Q: A tryptophan sits on a strand of the target, a small secreted protein from Dothideomycetes. What does a 64-residue minibinder need to fit around it?

The target is: MHLYLTAAIGALLCATTQAYDYLTATALVTNAANESALECWRFATPLIDSSQPGIRGSLSITFNTSSASYTIIPPRFNGSVHNSPAPQLVIYTSGLAHISLPSSTDEAWFIGGNQGLLVAADTTGDGHITDYPSEQSTTVVTIPFINGFLRSLSFQQHWR

The starting binder is: KIYRRMVAQSPSGEERVLDFEADDKEDLAEKILEAARDPEYAGYFGSLIVSEESTEAAEAAARR

Backbone model:
């Protein structure tokens, strides 16, 4: 054996930083045991050069969605256990969110901005808790997918 | 104390490990946001899934 496995024992990273060839996002899903779980998804559709006026030369991926909600969450807000109301895109635009799980010690942190992307799809099961423990408000846009769109997406689990 | 390990990744894919020691979740939240604003790490953070294994690694690092 001429290669040594360098096992990096550390936090699992789910980021959109890999030269932006493909989008990755944290996903919150219901597993086979009917429990909420965290996964890192890599969408099979590559980010593509946009031909749209005003943003030509930028990279984009398009989602089929319904109406969006903008929410301002107070500082130091503690949530209760709940499920996602629908499969949805969740975009934290400022502040900080922390997701914890009833059945796992796994947790996820979302920093508002380019680190704020979540696919929330745990519509059944034991749910999750979202807390907003910072002293600043957290702003979030919640965007449900059109029925069946998330099921039609191709993706794979992606861990580093 | 609360110990957390976060991996910050640059746009080019370079990684940096940040170990946090905090008194509580609120103190941790402020330390995470402070790190995210630091020019050295600005734009490096992604969403972070934390495990028991990564928490133990952060605790060990703090004891050094």
């Amino acid at each position: 054996m001429h290669l040594y496995l360098t096992a990096a024992i550390g936090a699992l990273l789910c980021a959109t930083t890999q030269a932006y060839d493909y989008l990755t996002a944290t996903a919150l899903v219901t597993n086979a045991a009917n429990e909420s779980a965290l996964e890192c998804w890599r969408f099979a559709t590559p980010l593509i050069d946009s031909s749209q006026p005003g943003i030509r030369g930028s990279l984009s991926i398009t989602f089929n969605t319904s109406s969006a909600s903008y929410t301002i969450i107070p500082p130091r807000f503690n949530g209760s256990v709940h499920n996602s109301p629908a499969p949805q895109l969740v975009i934290y635009t400022s502040g900080l969110a922390h997701i914890s799980l009833p059945s796992s010690t796994d947790e996820a942190w979302f920093i508002g901005g380019n680190q704020g992307l979540l696919v929330a799809a745990d519509t059944t099961g034991d749910g999750h808790i979202t807390d907003y423990p910072s002293e600043q408000s957290t702003t979030v846009v919640t965007i449900p997918f059109i029925n069946g769109f998330l099921r039609s997406l191709s993706f794979q689990q992606h861990w580093r | 104390k609360i110990y957390r390990r976060m991996v910050a990744q640059s746009p080019s894919g370079e990684e940096r490990v940040l170990d946090f020691e905090a008194d509580d979740k609120e103190d941790l939240a402020e330390k995470i946001l402070e790190a995210a604003r630091d020019p050295e790490y600005a734009g490096y953070f992604g969403s972070l899934i934390v495990s028991e294994e990564s928490t133990e690694a952060a605790e060990a690092a703090a004891r050094r």

A: That tryptophan is the target's Trp109. At the start, binder Met6, Lys25, Leu28 and Ile32 rest against it, while the binder's third strand pairs with its backbone. All structures and binding outcomes here are computed, not measured.

Q: What does R4L+K25Q do?

A: Predicted affinity decreases sharply. Binder Arg4, on the first strand, forms a salt bridge with target Glu107. Binder Lys25, on the first helix, forms another with target Asp131 and lies against Trp109 and Pro133. Losing both positive charges is a plausible cause, though the variant has no reliable modeled pose.

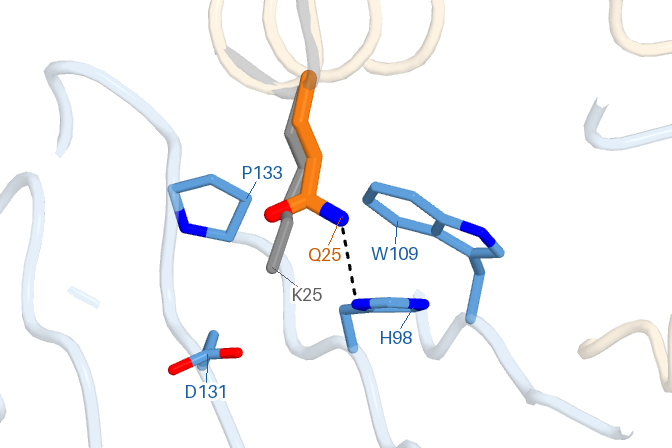
K25Q near target His98, Trp109, Asp131 and Pro133, with the old side chain gray, the new orange and target residues blue. Each close-up shows one of several predicted models, with close polar atoms joined by dashes; the text goes by what most predictions agree on, which may be fewer bonds.

Q: And R4L+E15K+E30K+E53L?

A: The calculation strongly disfavors it. The binder gives up Arg4's bridge again and reverses the charge of Glu15, which pairs with target Arg160. E30K might ease repulsion from target Glu135, but there is no dependable pose to show that.

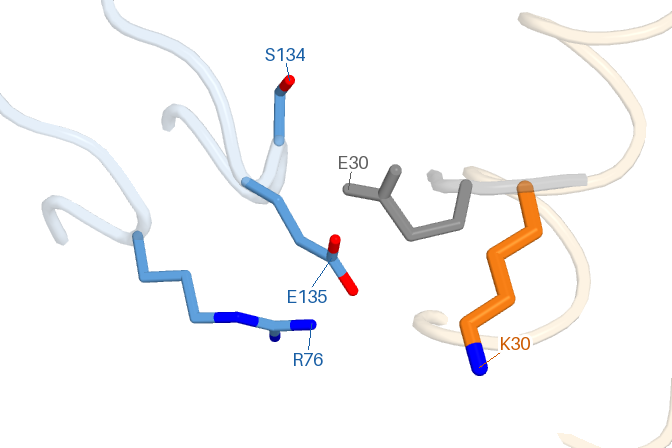
E30K beside target Arg76, Ser134 and Glu135.

Q: What about G13K+L28F+E30R+E52Q?

A: It is computed to be unfavorable. Binder Gly13 and Glu52 have little target contact, whereas Leu28 meets target Trp109 and binder Glu30 meets target Glu135. Phenylalanine may crowd the tryptophan, but the new arrangement is uncertain.

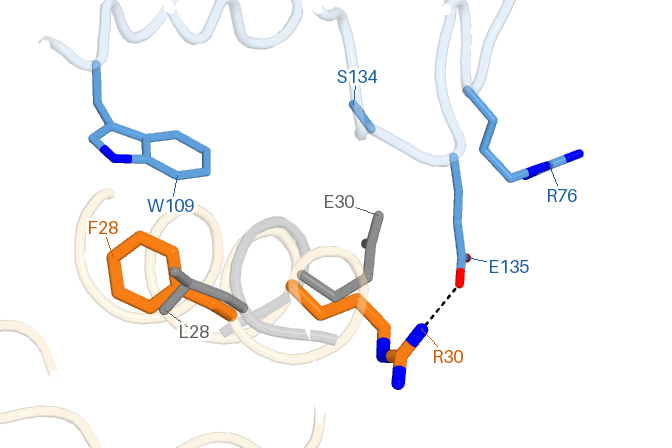
E30R and L28F with target Trp109 and Glu135.

Q: How does F45H+G46R fare?

A: Predicted affinity is about unchanged. In the binder's loop, His45 keeps the phenylalanine's contact with target Gln115 but not Ile111, while binder Arg46 reaches target Thr24. The binder shifts and loses hydrogen bonds to target Cys14, Gln115 and Gln136, so gains and losses may cancel. The start remains the best design so far.

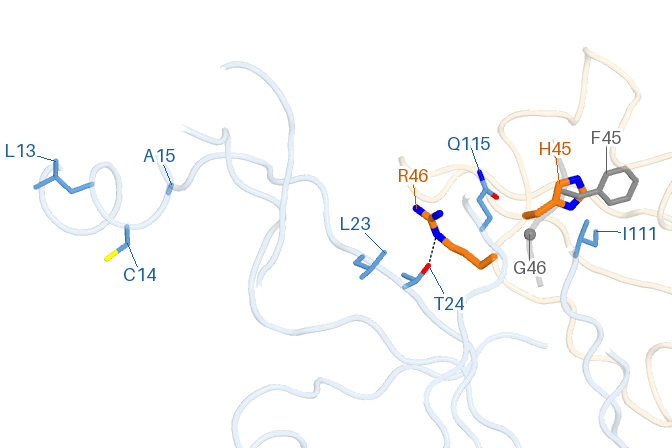
G46R and F45H near target Thr24, Ile111 and Gln115.

Q: What happens with E26A+L33A+S47K+E52W?

A: It is predicted to diminish binding greatly. Binder Leu33 lies against target Leu96, and binder Ser47 hydrogen-bonds to target Cys14 and Thr26. Alanine offers less hydrophobic surface, and lysine may not fit the serine's space, but no trustworthy pose separates these explanations.

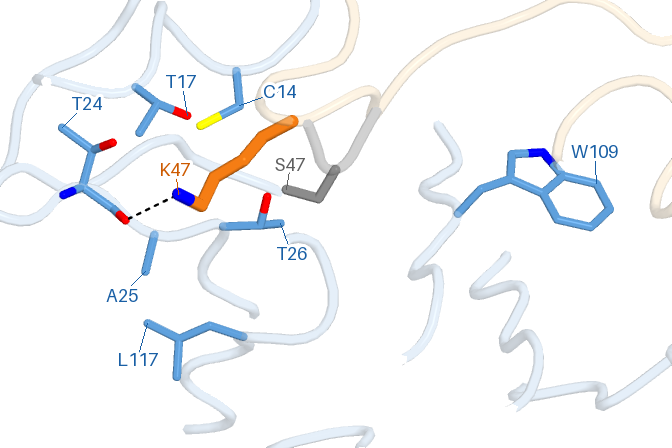
S47K among target Cys14, Thr26 and Trp109.

Q: And E53W+S54W, on the second helix?

A: Predicted affinity decreases. Binder Glu53 grazes target Ile9, and binder Ser54 sits against target Gly10 and Ala11. Neither tryptophan finds a steady partner. Binder Pro11 gains contact with target Tyr20, but binder Ser47 loses its backbone pairing with target Cys14.

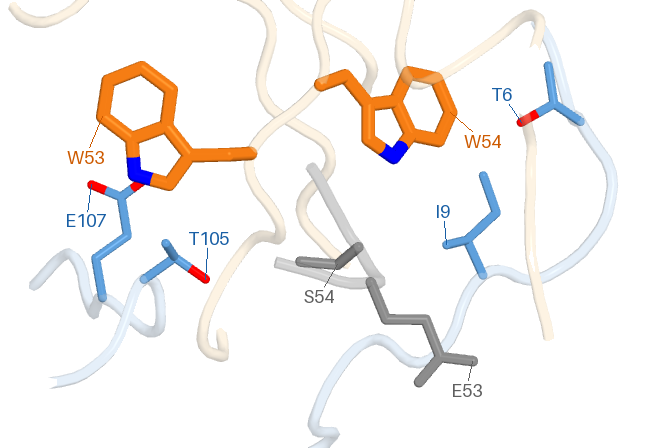
E53W and S54W near target Ile9 and Glu107, with the old binder laid onto the new pose.

Q: What does A29I+S54A give?

A: It is computed to be highly unfavorable. Binder Ala29 nestles against target Pro133 and Ser134, where branched isoleucine may be too large. The complex cannot be modeled with confidence, and S54A could also contribute.

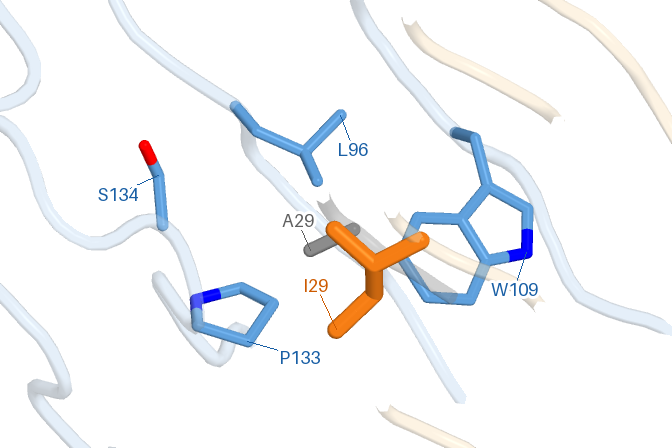
A29I beside target Trp109, Pro133 and Ser134.

Q: How about S10Y+E26D+L48I+S51K?

A: Predicted affinity decreases steeply. Binder Leu48 pairs its backbone with target Trp109, and binder Glu26 touches target Arg76. Branching closer to the backbone at position 48 might disturb the strand's packing, but with four changes and no settled pose, that is speculation.

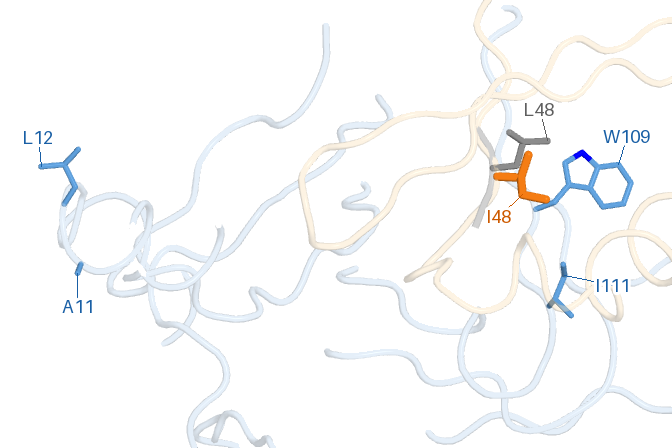
L48I with target Ala11, Trp109 and Ile111.

Q: What about S51T+E52K?

A: The calculation favors it, and it becomes the best design so far. Both positions, at the entry to the binder's second helix, only brush the target before and after. Lysine may suit nearby target Asp106 better than glutamate does. The contacts explain little else, since packing against target Ala11 and Trp159 is lost at other positions.

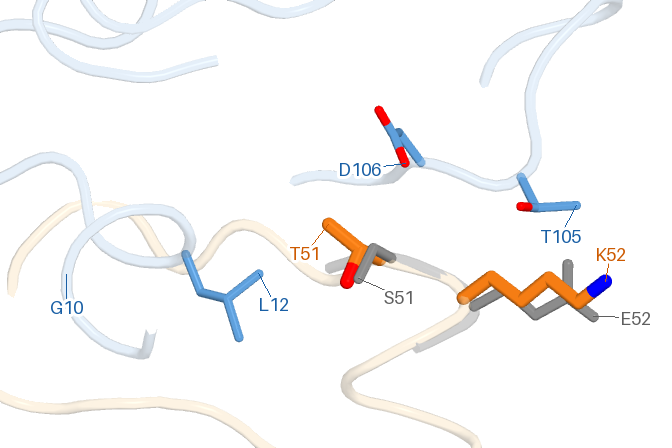
S51T and E52K near target Leu12, Thr105 and Asp106.

Q: On that background, what does P11L+S12T do?

A: It is predicted to boost binding, and both changes carry forward. In the binder's loop, Pro11 only grazes target Gln18. Its replacement, leucine, lies against target Leu23 and Gln115 and pairs with the backbone of target Thr24, perhaps helped by the backbone NH that proline lacks. Binder Thr12 stays peripheral. The pose shifts, trading some packing for hydrogen bonds, including one from binder Lys25 to target His98.

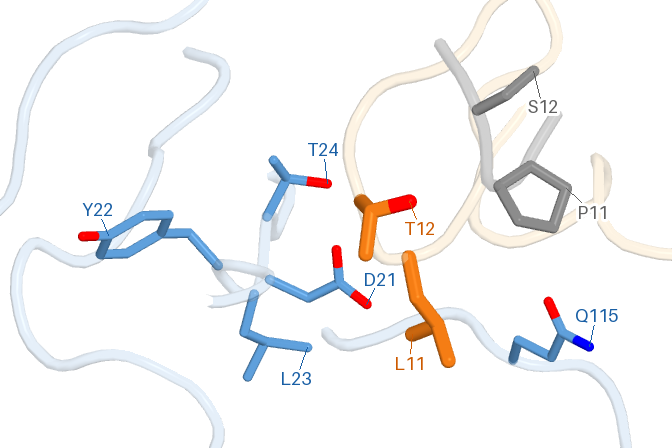
P11L and S12T near target Leu23, Thr24 and Gln115, with the old binder laid onto the new pose.

Q: And R4Q+K25A+L28I+A36T?

A: It is heavily disfavored by the calculation. The binder loses the charges that pair with target Glu107 and Asp131, and reshapes side chains touching target Trp109 and Ile111. No reliable pose emerges, but the salt bridges are again likely suspects.

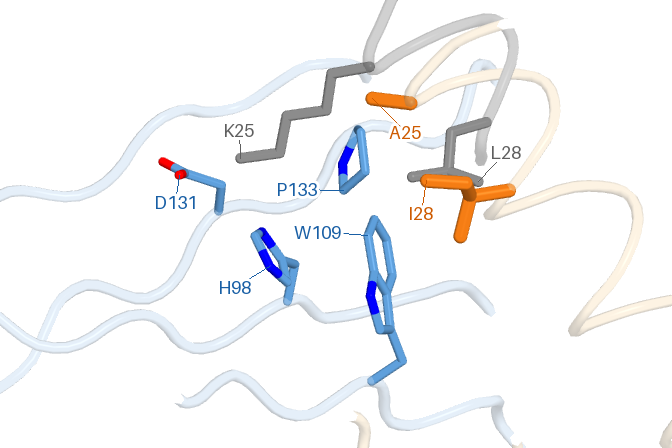
K25A and L28I with target His98, Trp109 and Asp131.

Q: How does T12Y+K52W fare?

A: Predicted affinity decreases greatly. Binder Tyr12 gains packing against target Asp21 and Leu47, but binder position 52 loses its backbone hydrogen bond to target Asp106. A hydrogen bond to target His158 and a salt bridge to target Arg76 also disappear. These losses may outweigh the aromatic contact.

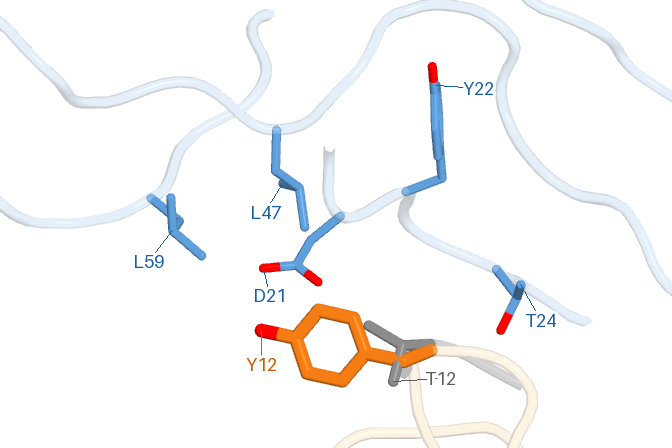
T12Y beside target Asp21, Tyr22 and Leu47.

Q: What happens with Q9R+T12D+K25P+T51S?

A: It is computed to be very unfavorable. Proline removes binder Lys25's links to target His98 and Asp131 and may distort the helix. Binder Asp12 could repel target Asp21, and T51S trims a side chain touching target Trp159. The binder's placement is too uncertain to tell which matters.

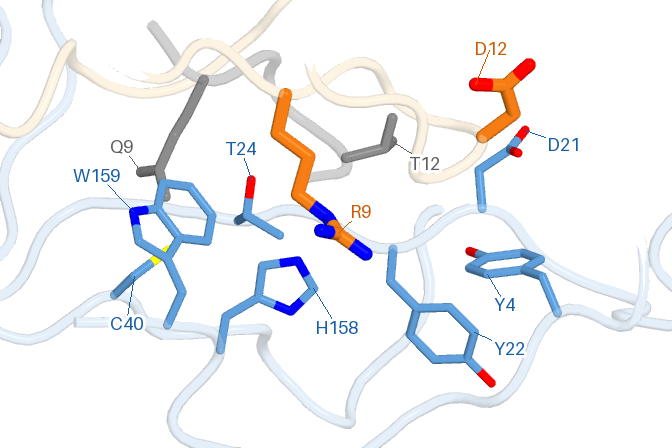
Q9R and T12D near target Asp21, Cys40 and Trp159.

Q: And T12D+K25P+T51S+K52E?

A: This too is predicted to diminish binding severely, with no dependable pose. K52E returns a negative charge near target Asp106, but the three changes shared with the previous variant suggest a common cause.

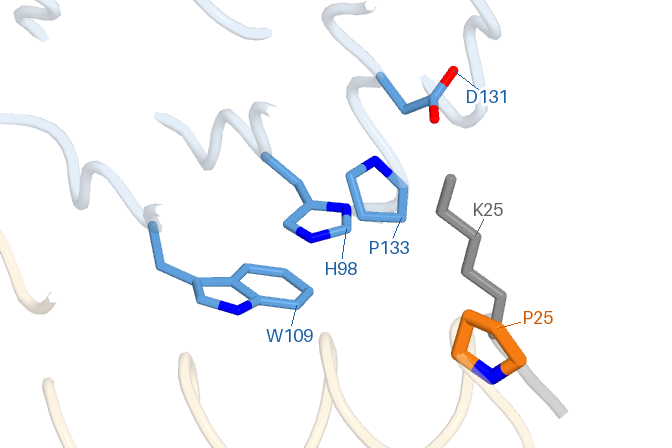
K25P with target His98, Trp109 and Asp131.

Q: What about Q9R+V17I+D23E+A36S?

A: Predicted affinity increases, making this the best design so far. Binder Arg9 rests against target Cys40, which glutamine only skims. Binder Ser36 keeps alanine's contact with target Ile111, while binder positions 17 and 23 still lack steady contacts. Binder Gly46 gains backbone pairing with target Leu117, although some hydrogen bonds to target Thr24 and His158 go. No single change can take the credit.

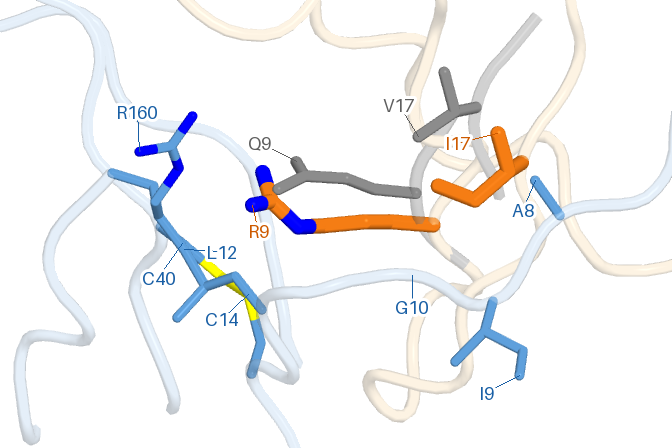
Q9R and V17I near target Leu12, Cys14 and Cys40.

Q: What does E21R+L33M do?

A: It is computed to be roughly neutral and is not kept. Binder Met33 retains leucine's contact with target Leu96 and adds target Gly95 and Ile111, while binder position 21 remains without a steady partner. The extra contacts bring no clear predicted gain.

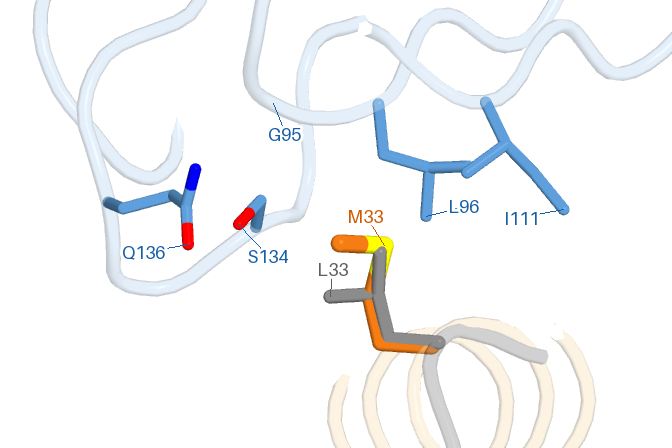
L33M among target Gly95, Leu96 and Ile111.

Q: And E15I+Y44W?

A: The calculation disfavors it. Local contacts do not explain why: before and after, binder position 15 has no steady partner and position 44 merely grazes target Gln115. Elsewhere, hydrogen bonds to target Thr24 return, but binder Gly46 loses target Leu117 and binder Ile49 loses target Thr26, suggesting a less well seated third strand.

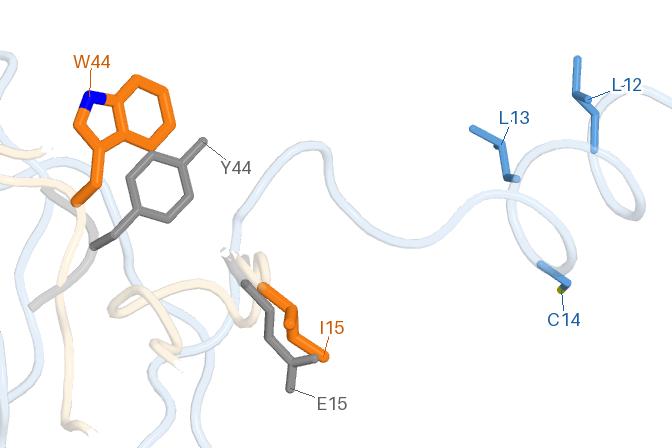
E15I and Y44W with target Leu12, Leu13 and Cys14.

Q: Which design comes out best overall?

A: The one carrying Q9R+P11L+S12T+V17I+D23E+A36S+S51T+E52K. The calculation strongly favors it over the start, and its interface is modeled with confidence.

Its sequence is: KIYRRMVARSLTGEERILDFEAEDKEDLAEKILEASRDPEYAGYFGSLIVTKESTEAAEAAARR

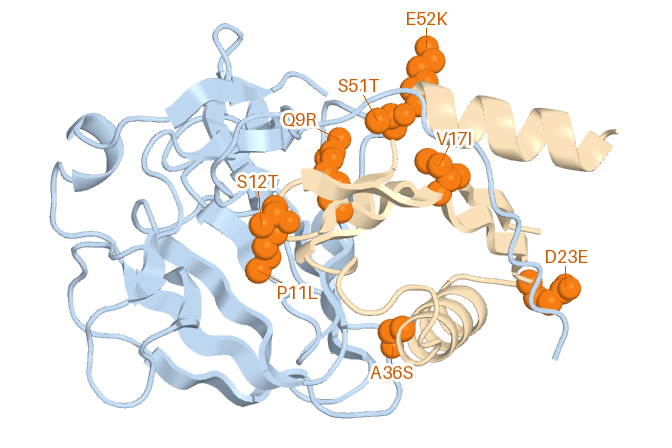
The final complex, with the target pale blue, the binder pale orange and side chains that differ from the start as orange spheres.

Q: So what does this target want from a binder?

A: The predictions favor hydrophobic cover over target Trp109, Ile111 and Leu96, supplied by binder Met6, Leu28, Ile32, Leu33, Phe45 and Leu48. They also favor backbone pairing, from binder Gly46, Leu48, Val50 and Leu11 to target Leu117, Trp109, Glu107 and Thr24, respectively.

Positive side chains at binder positions 4 and 25 complement target Glu107 and Asp131. Every variant replacing either is strongly disfavored, though neither is changed alone. The favored binder also has small residues at 29, 36 and 47, a long side chain at 9 reaching target Cys40, and lysine at 52 near target Asp106.

The predictions argue against proline at binder position 25, aspartate or tyrosine at 12, and tryptophan at 52 to 54, with the caution that each appears only alongside other changes.